A binder for this site on the SiaC family regulatory phosphoprotein domain-containing protein from Cytophagales had to cover a helical surface of mixed chemistry. The target's nonpolar F75, M111 and F112 lay among small residues such as T68, S71 and G72 and the carboxylates of E104, E108, E114 and D115, which are costly to bury without a partner. All structures and binding effects described here were computed, and none is an experimental result.

Target sequence: MKSLEIEESYYSPRISFDVRHNEFVISGESYLEHAYEFYKPVINWLEQYLKNNKNPLTIQFQLTYFNTPSSGMIFTILKMLEEYQQAQHIPIKIAWFVSPNNEELLAEGEMFKEDFPTLPFEFKIPTMVA

Starting binder, a 73-residue minibinder: MSEEEEKNEERIRRLEELIEELKEQGFSENTEVQFVAFRVKAAKKRGRYKLDDDQWEHLVSILERLLEEARAR

Predicted complex (target, then binder):
């Protein structure tokens, strides 16, 4: 299956789902008013990928900000992944990247973790660029 | 209680009322209803989580649209 690459724009994040290197990253800022239109192809890609995937999968959320419509799409992605893991018994992990001084983004990640207790969440600190 | 805290509590109550109505209409498993319930739970549990005007308008618009769908059935 081909990788999914979407370049960031002013209102939308970068999507880099790299099948070849087994790296699945959502990064940047997401404050779309009509988030469903942007995320629909991302969700559809994931659904297709999961149909035939037998490998453990980690989704990396490297978002620095997201609005409530985007939060709804993140919730939808997490719900789909939880259902896939339960149905297929293939390990799914969520990597939530957040600076320790960003209390609101950390709280958002913790609330998602609490609502999806069967998905392991790893909280990671973004690496500084040298 | 501050004016801002009273406003937030009224917004939470309104969302809870709409969610309950949608559950009575058979929407308990709808992902959007579950998302709004998730946001309400977050707001109540943390005590500091505020629903600003944009968040409020977004969440209410979801539930009102779903109620229109329920009534059209």
């Amino acid at each position: 299956m081909k990788s999914l690459e979407i370049e960031e724009s002013y209102y939308s994040p970068r999507i880099s789902f790299d099948v070849r290197h087994n790296e699945f990253v959502i990064s940047g800022e997401s404050y779309l008013e009509h988030a469903y239109e942007f995320y629909k192809p991302v969700i559809n890609w994931l659904e297709q990928y999961l149909k035939n995937n037998k490998n453990p999968l980690t989704i990396q959320f490297q978002l620095t900000y997201f609005n409530t419509p985007s939060s709804g799409m993140i919730f939808t992605i997490l719900k789909m992944l939880e259902e896939y893991q339960q149905a297929q018994h293939i390990p799914i992990k969520i990597a939530w990247f957040v600076s320790p001084n960003n209390e609101e983004l950390l709280a958002e990640g913790e609330m998602f973790k609490e609502d999806f207790p069967t998905l392991p969440f790893e909280f990671k600190i973004p690496t500084m660029v040298a | 209680m501050s004016e801002e805290e009273e406003k937030n509590e009224e917004r939470i109550r309104r969302l809870e009322e709409l969610i309950e109505e949608l559950k009575e209409q058979g929407f308990s498993e709808n992902t959007e209803v579950q998302f709004v319930a998730f946001r309400v739970k977050a707001a109540k549990k943390r005590g500091r989580y505020k629903l600003d005007d944009d968040q409020w308008e977004h969440l209410v618009s979801i539930l009102e649209r779903l109620l229109e769908e329920a009534r059209a059935r």

Helix 2 of the binder supplied most of the initial contacts, with others from the adjoining loop and helix 3. Each step altered the working design, the best one found up to that point, and was compared with it. Changes always refer to binder residues.

The first step, F35Y in helix 2, made the modelled interaction far weaker. The phenylalanine had rested against target T68, S71, G72 and F75, whereas the tyrosine variant could not be placed reliably on the target. A ring lying so close to a glycine may have left no room for an added hydroxyl, or no way to satisfy it. F35 was retained.

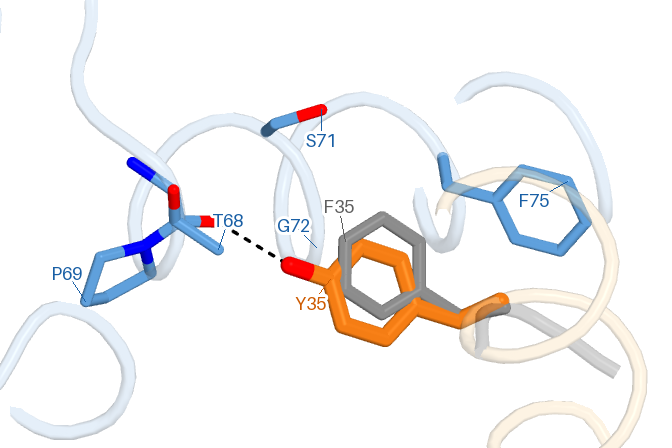
F35Y near target T68, P69, S71, G72 and F75, with the old side chain in gray, the new one in orange and target residues in blue. Only one of the repeated predictions is pictured each time, with dashes for its possible hydrogen bonds; a bond that most other predictions lack is treated as absent in the text.

With Y49F, in the loop, predicted binding improved. The tyrosine had formed a hydrogen bond to target E108, and the phenylalanine instead lay against A107, E108 and M111. Nonpolar contact was apparently worth more here than an exposed hydrogen bond, for which water competes. This variant became the working design.

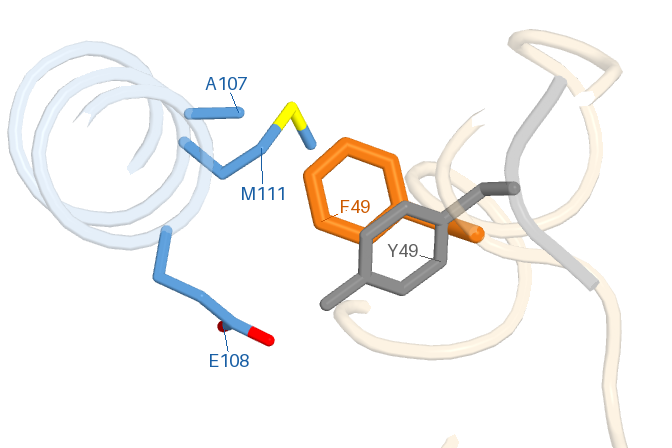
Y49F with target A107, E108 and M111.

A42E, in helix 2, was disfavored by the calculation. Like the alanine, the glutamate touched target M111, but it also brought a negative charge close to target E108, and binder F49 lost its contacts with A107, E108 and M111. Charge repulsion and the disturbed loop packing probably both contributed, and the change was dropped.

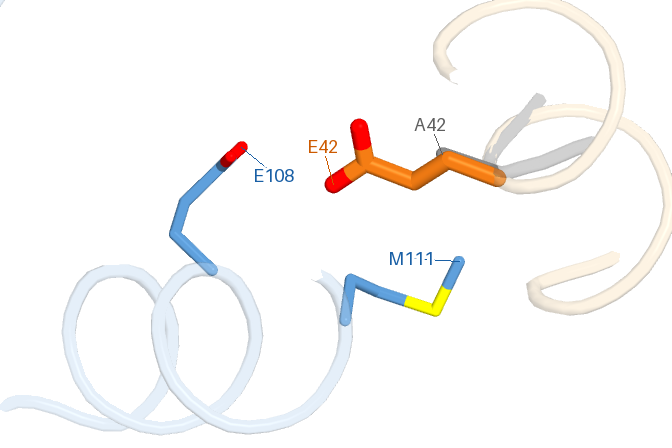
A42E with target E108 and M111.

The combination A42E+K45I+F49M was predicted to bind far worse. The binder shifted on the target, with E42 gaining a hydrogen bond to target S71 but still lying against the like-charged E108. In helix 2, I45 exchanged the lysine's salt bridge to target E114 for packing against A107 and M111, while M49 left the phenylalanine's patch for target T68. Binder R39 also traded its salt bridge with E108 for a hydrogen bond to S71. A42E had been unfavorable alone, but the further loss could not be divided between the other changes. None was kept.

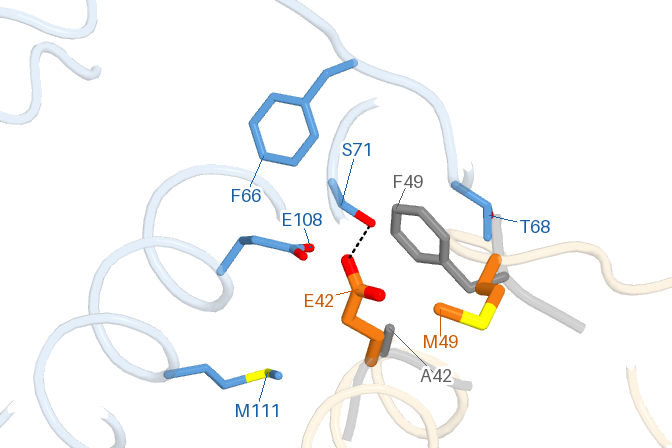
F49M and A42E with target F66, T68, S71, E108 and M111, the old binder overlaid on the new pose.

For A42S+K45N+H58M, the modelled interaction was much weaker. S42 still touched target M111, and M58 in helix 3 preserved the histidine's contacts with target T68 and P69. The shorter, neutral N45, however, gave up the salt bridge to target E114 and found no lasting partner. That loss was a plausible cause, although no variant tested it separately, and the working design stood.

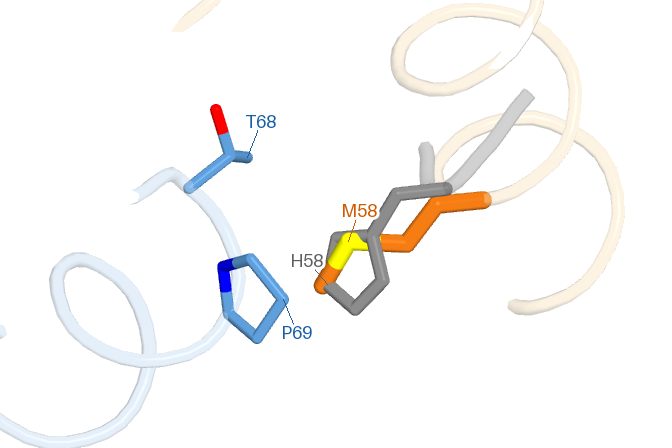
H58M with target T68 and P69.

F35L sharply reduced predicted binding. No dependable pose emerged to replace the one in which the ring covered target T68, S71, G72 and F75. Since leucine is also nonpolar, hydrophobicity alone seemed insufficient, and the size and flat face of phenylalanine probably mattered. The change was discarded.

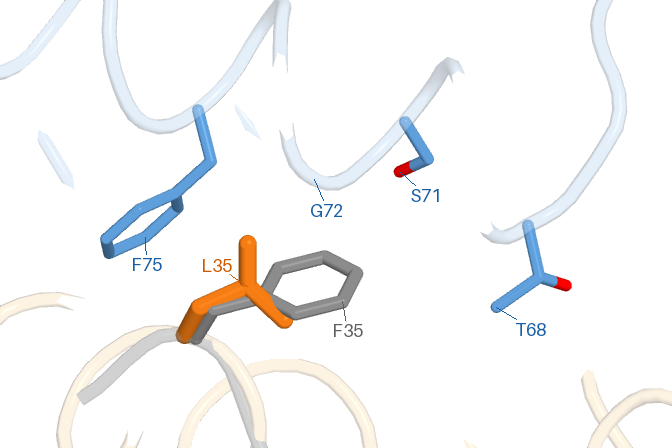
The F35L variant overlaid on the earlier pose, with target T68, S71, G72 and F75.

R39H, in helix 2, was strongly disfavored by the calculation. Arginine had formed a salt bridge with target E108, while the histidine variant had no well-defined placement. Histidine is shorter, less flexible and mostly uncharged at neutral pH, and any of these differences could have been responsible. R39 stayed.

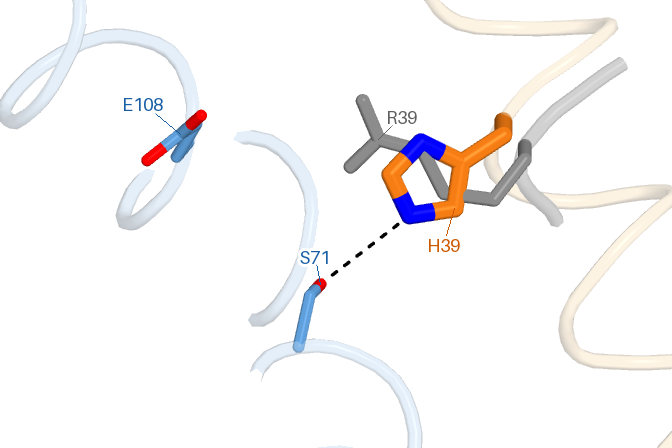
R39H with target S71 and E108.

After K41F, also in helix 2, the design was predicted to bind much worse. The lysine had paired with target D115, and without it the binding mode became uncertain. A bulky neutral ring could not compensate that carboxylate and may have hindered its hydration, so the site appeared to call for a positive charge. The lysine was kept.

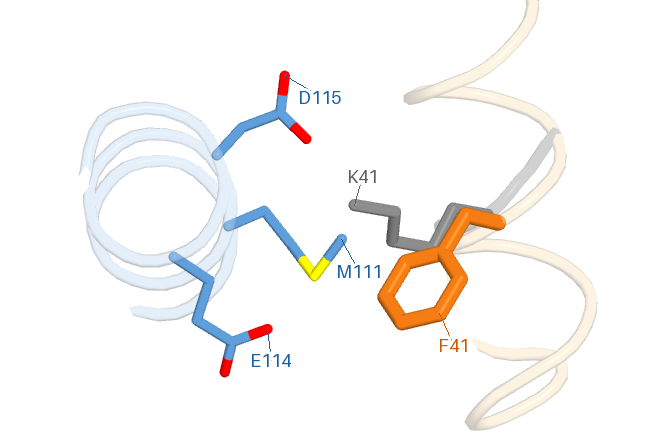
The K41F variant overlaid on the earlier pose, with target M111, E114 and D115.

Q55S, in helix 3, strengthened the modelled interaction. Serine preserved the glutamine's hydrogen bond to target T68 and added packing against the same residue, perhaps because a short side chain allowed a closer approach. Binder R39 meanwhile left its salt bridge with target E108 and formed a hydrogen bond to T68, which suggested that this bridge was dispensable. Q55S joined Y49F in the working design.

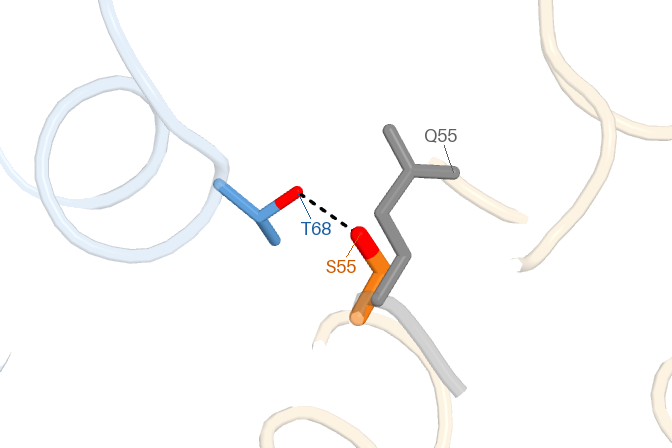
Q55S with target T68.

H58F left predicted binding essentially unchanged. The phenyl ring occupied the histidine's place against target T68 and P69, suggesting that this helix 3 position provided packing with little need for the imidazole nitrogens. The change was not adopted.

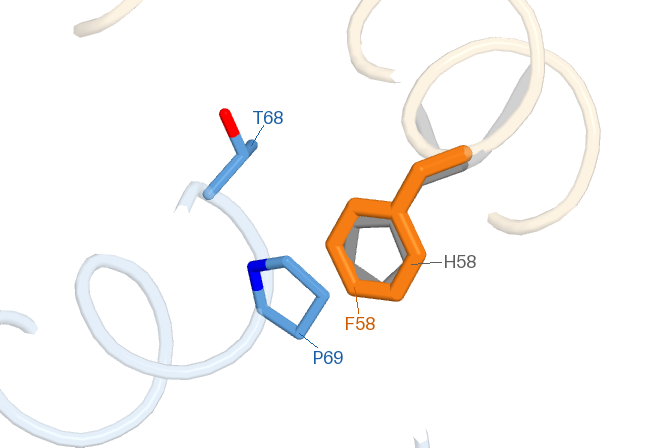
H58F with target T68 and P69.

The loop change R46Y was neither favored nor disfavored by the calculation. The arginine had no persistent target contact in the working design, and the tyrosine gained packing against target A107 and M111. At the same time, binder R39 lost its hydrogen bond to target T68. The gain and loss may have offset each other, and the working design remained as it was.

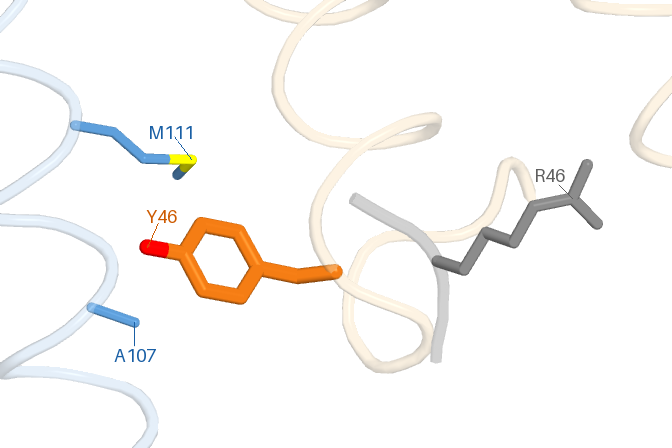
R46Y with target A107 and M111.

The variant A42M+R46Y+R48Q was predicted to bind better. Methionine extended the alanine's contact with target M111 to include E108, without introducing a negative charge, and Y46 again lay against A107 and M111. In the loop, Q48 replaced the arginine's salt bridge to target E103 with packing against E104. Binder F49 gained contact with E104 and lost it with A107, while R39 lost its hydrogen bond to T68. Broader coverage of this target helix by neutral side chains offered a reasonable explanation. Because R46Y alone had made little difference, the benefit presumably required at least one of the other changes, but neither was isolated. All three were carried forward.

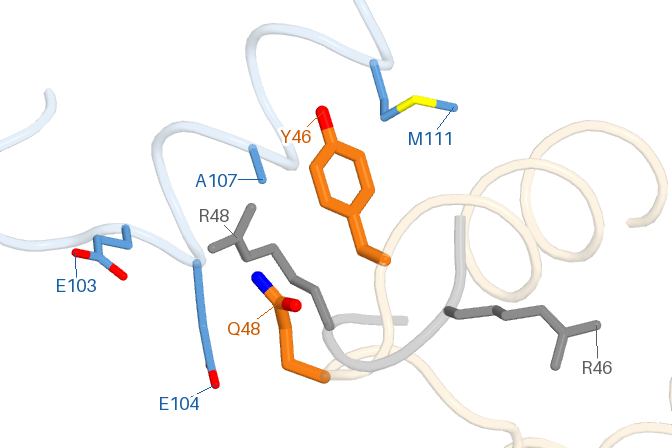
R46Y and R48Q with target E103, E104, A107 and M111.

Predicted binding was about the same with S61G. Neither serine nor glycine at this helix 3 position engaged the target consistently. Glycine generally destabilizes helices, but no such cost was apparent in this comparison. The serine was left in place.

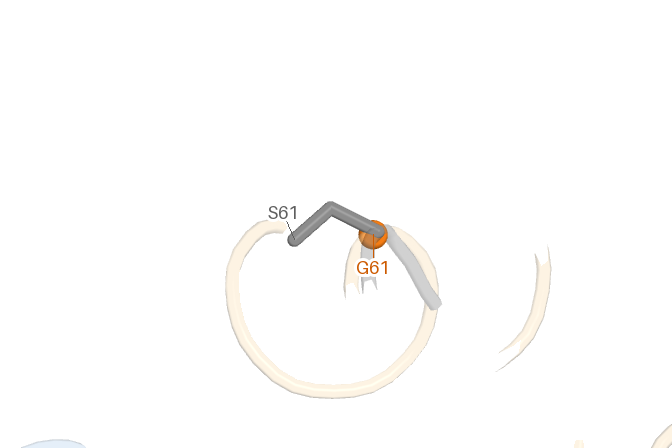
S61G, with no target residue near enough to be shown.

F35N+F49Y+S55Y greatly weakened the modelled interaction. No trustworthy pose was obtained, so the new side chains could not be assigned contacts. The changes removed the ring that covered target S71, G72 and F75, returned a hydroxyl to the ring beside E104 and E108, and put a bulky residue where serine had bonded to T68. Each ran against an earlier result, but their individual costs were unresolved. The set was rejected.

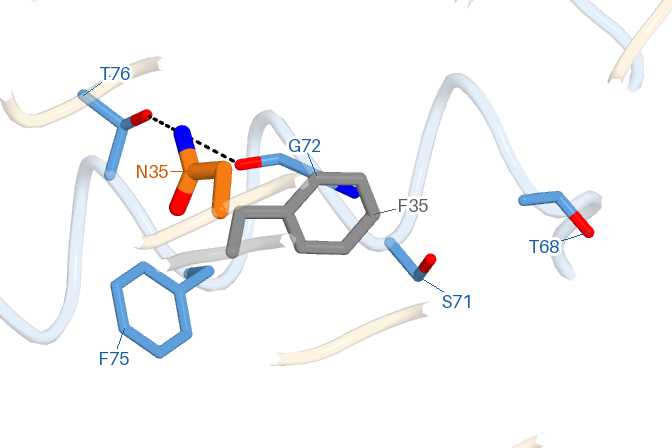
F35N with target T68, S71, G72, F75 and T76.

E6R, in helix 1, had no appreciable effect on predicted binding. Neither side chain maintained contact with the target, so the reversed charge was probably too remote from the acidic patch to matter. It was not retained.

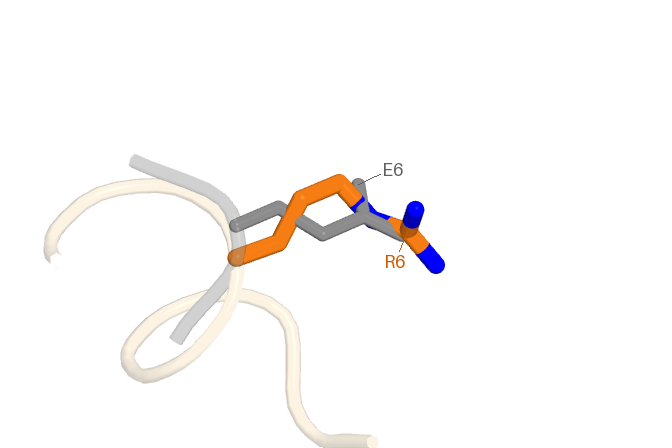
E6R, with no target residue near enough to be shown.

With R39K the design was predicted to bind worse. The arginine had by then only grazed target T68, whereas lysine formed a salt bridge with target E108. Binder F49 regained contact with target A107, but Q48 lost its packing against E104. The contacts did not clearly explain the decline. Together with R39H, the result suggested that arginine's reach or guanidinium group mattered more than pairing with E108, and R39 was kept.

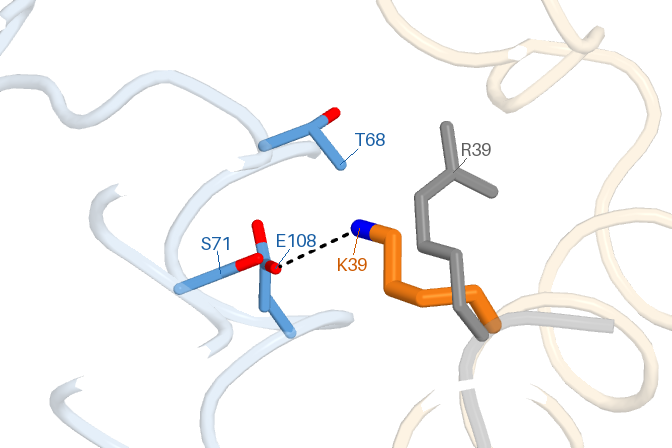
R39K with target T68, S71 and E108.

L59M, in helix 3, reduced predicted binding. Leucine had rested against target T68, but the more flexible methionine held no stable contact. Binder Q48 also lost target E104, and neither a hydrogen bond from R39 to T68 nor renewed contact between F49 and A107 made up the difference. The branched side chain seemed the better fit beside the threonine, and it remained.

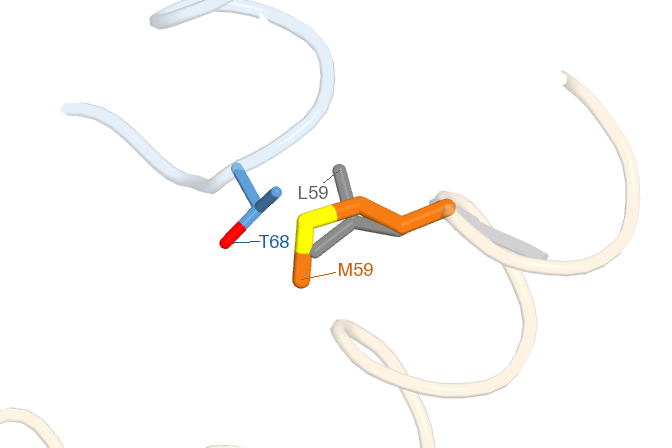
L59M with target T68.

The modelled interaction was about as strong after E64R as before. This helix 3 position had no sustained target contact with either charge, consistent with a site outside the interface. The working design kept its glutamate.

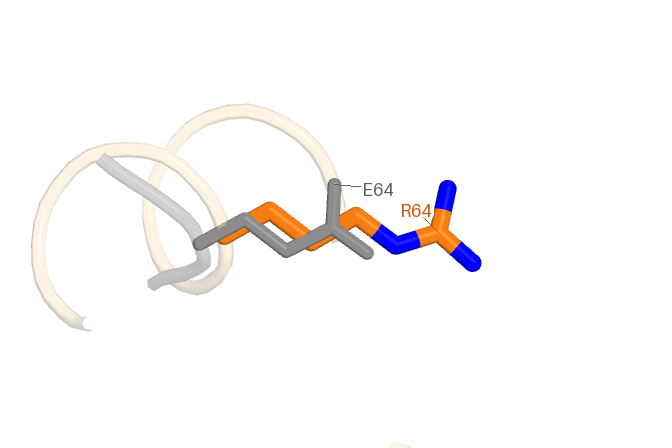
E64R, with no target residue near enough to be shown.

F35D was heavily disfavored by the calculation. Once the ring against target S71, G72 and F75 was gone, the binder could not be positioned with confidence. Aspartate would offer little nonpolar surface and put a charge on an uncharged patch. As with the other replacements at this position, the likely problem was loss of phenylalanine's particular fit, and the change was discarded.

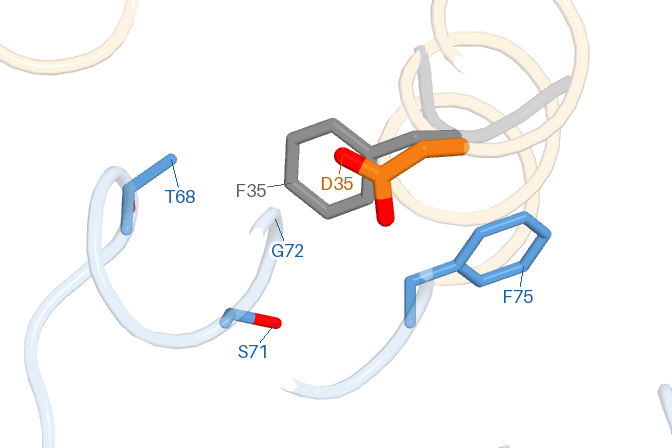
The F35D variant overlaid on the earlier pose, with target T68, S71, G72 and F75.

The best design overall carried A42M+R46Y+R48Q+Y49F+Q55S. It was predicted to bind far better than the starting binder, and its interface was modelled with confidence.

Final binder: MSEEEEKNEERIRRLEELIEELKEQGFSENTEVQFVAFRVKMAKKYGQFKLDDDSWEHLVSILERLLEEARAR

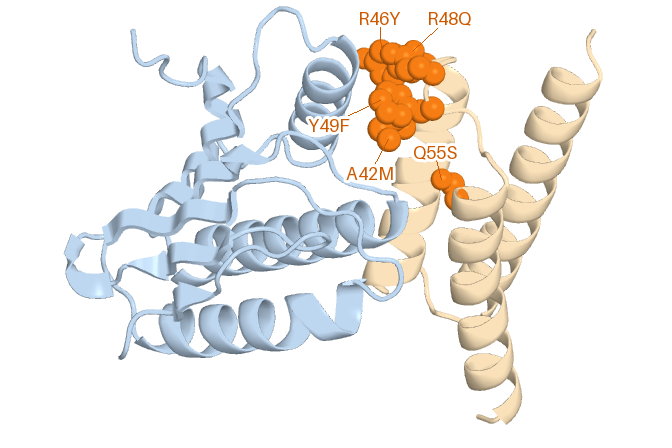
The final complex, with the target in pale blue, the binder in pale orange and the side chains that differ from the start as orange spheres.

The predictions favored a nonpolar center with positive charges at its acidic edge. Binder position 35 needed phenylalanine against target S71, G72 and F75. Binder F38 covered target F75, M111, F112 and D115, with T31 and Q34 also meeting F75, although these positions were never varied. Lysine was preferred at 41, opposite target D115, and probably at 45, opposite E114, which was changed only in combinations. Arginine was preferred at 39 even without a salt bridge.

Along target E104, A107, E108 and M111, the calculations favored neutral packing from binder F49 and from M42, Y46 and Q48 as a group. Around target T68 they favored a small hydrogen-bonding residue at 55 and leucine at 59, and accepted either histidine or phenylalanine at 58. The changes to avoid, according to the predictions, were replacing F35, placing an acid at 42 beside target E108, removing the charge opposite D115, and shortening R39.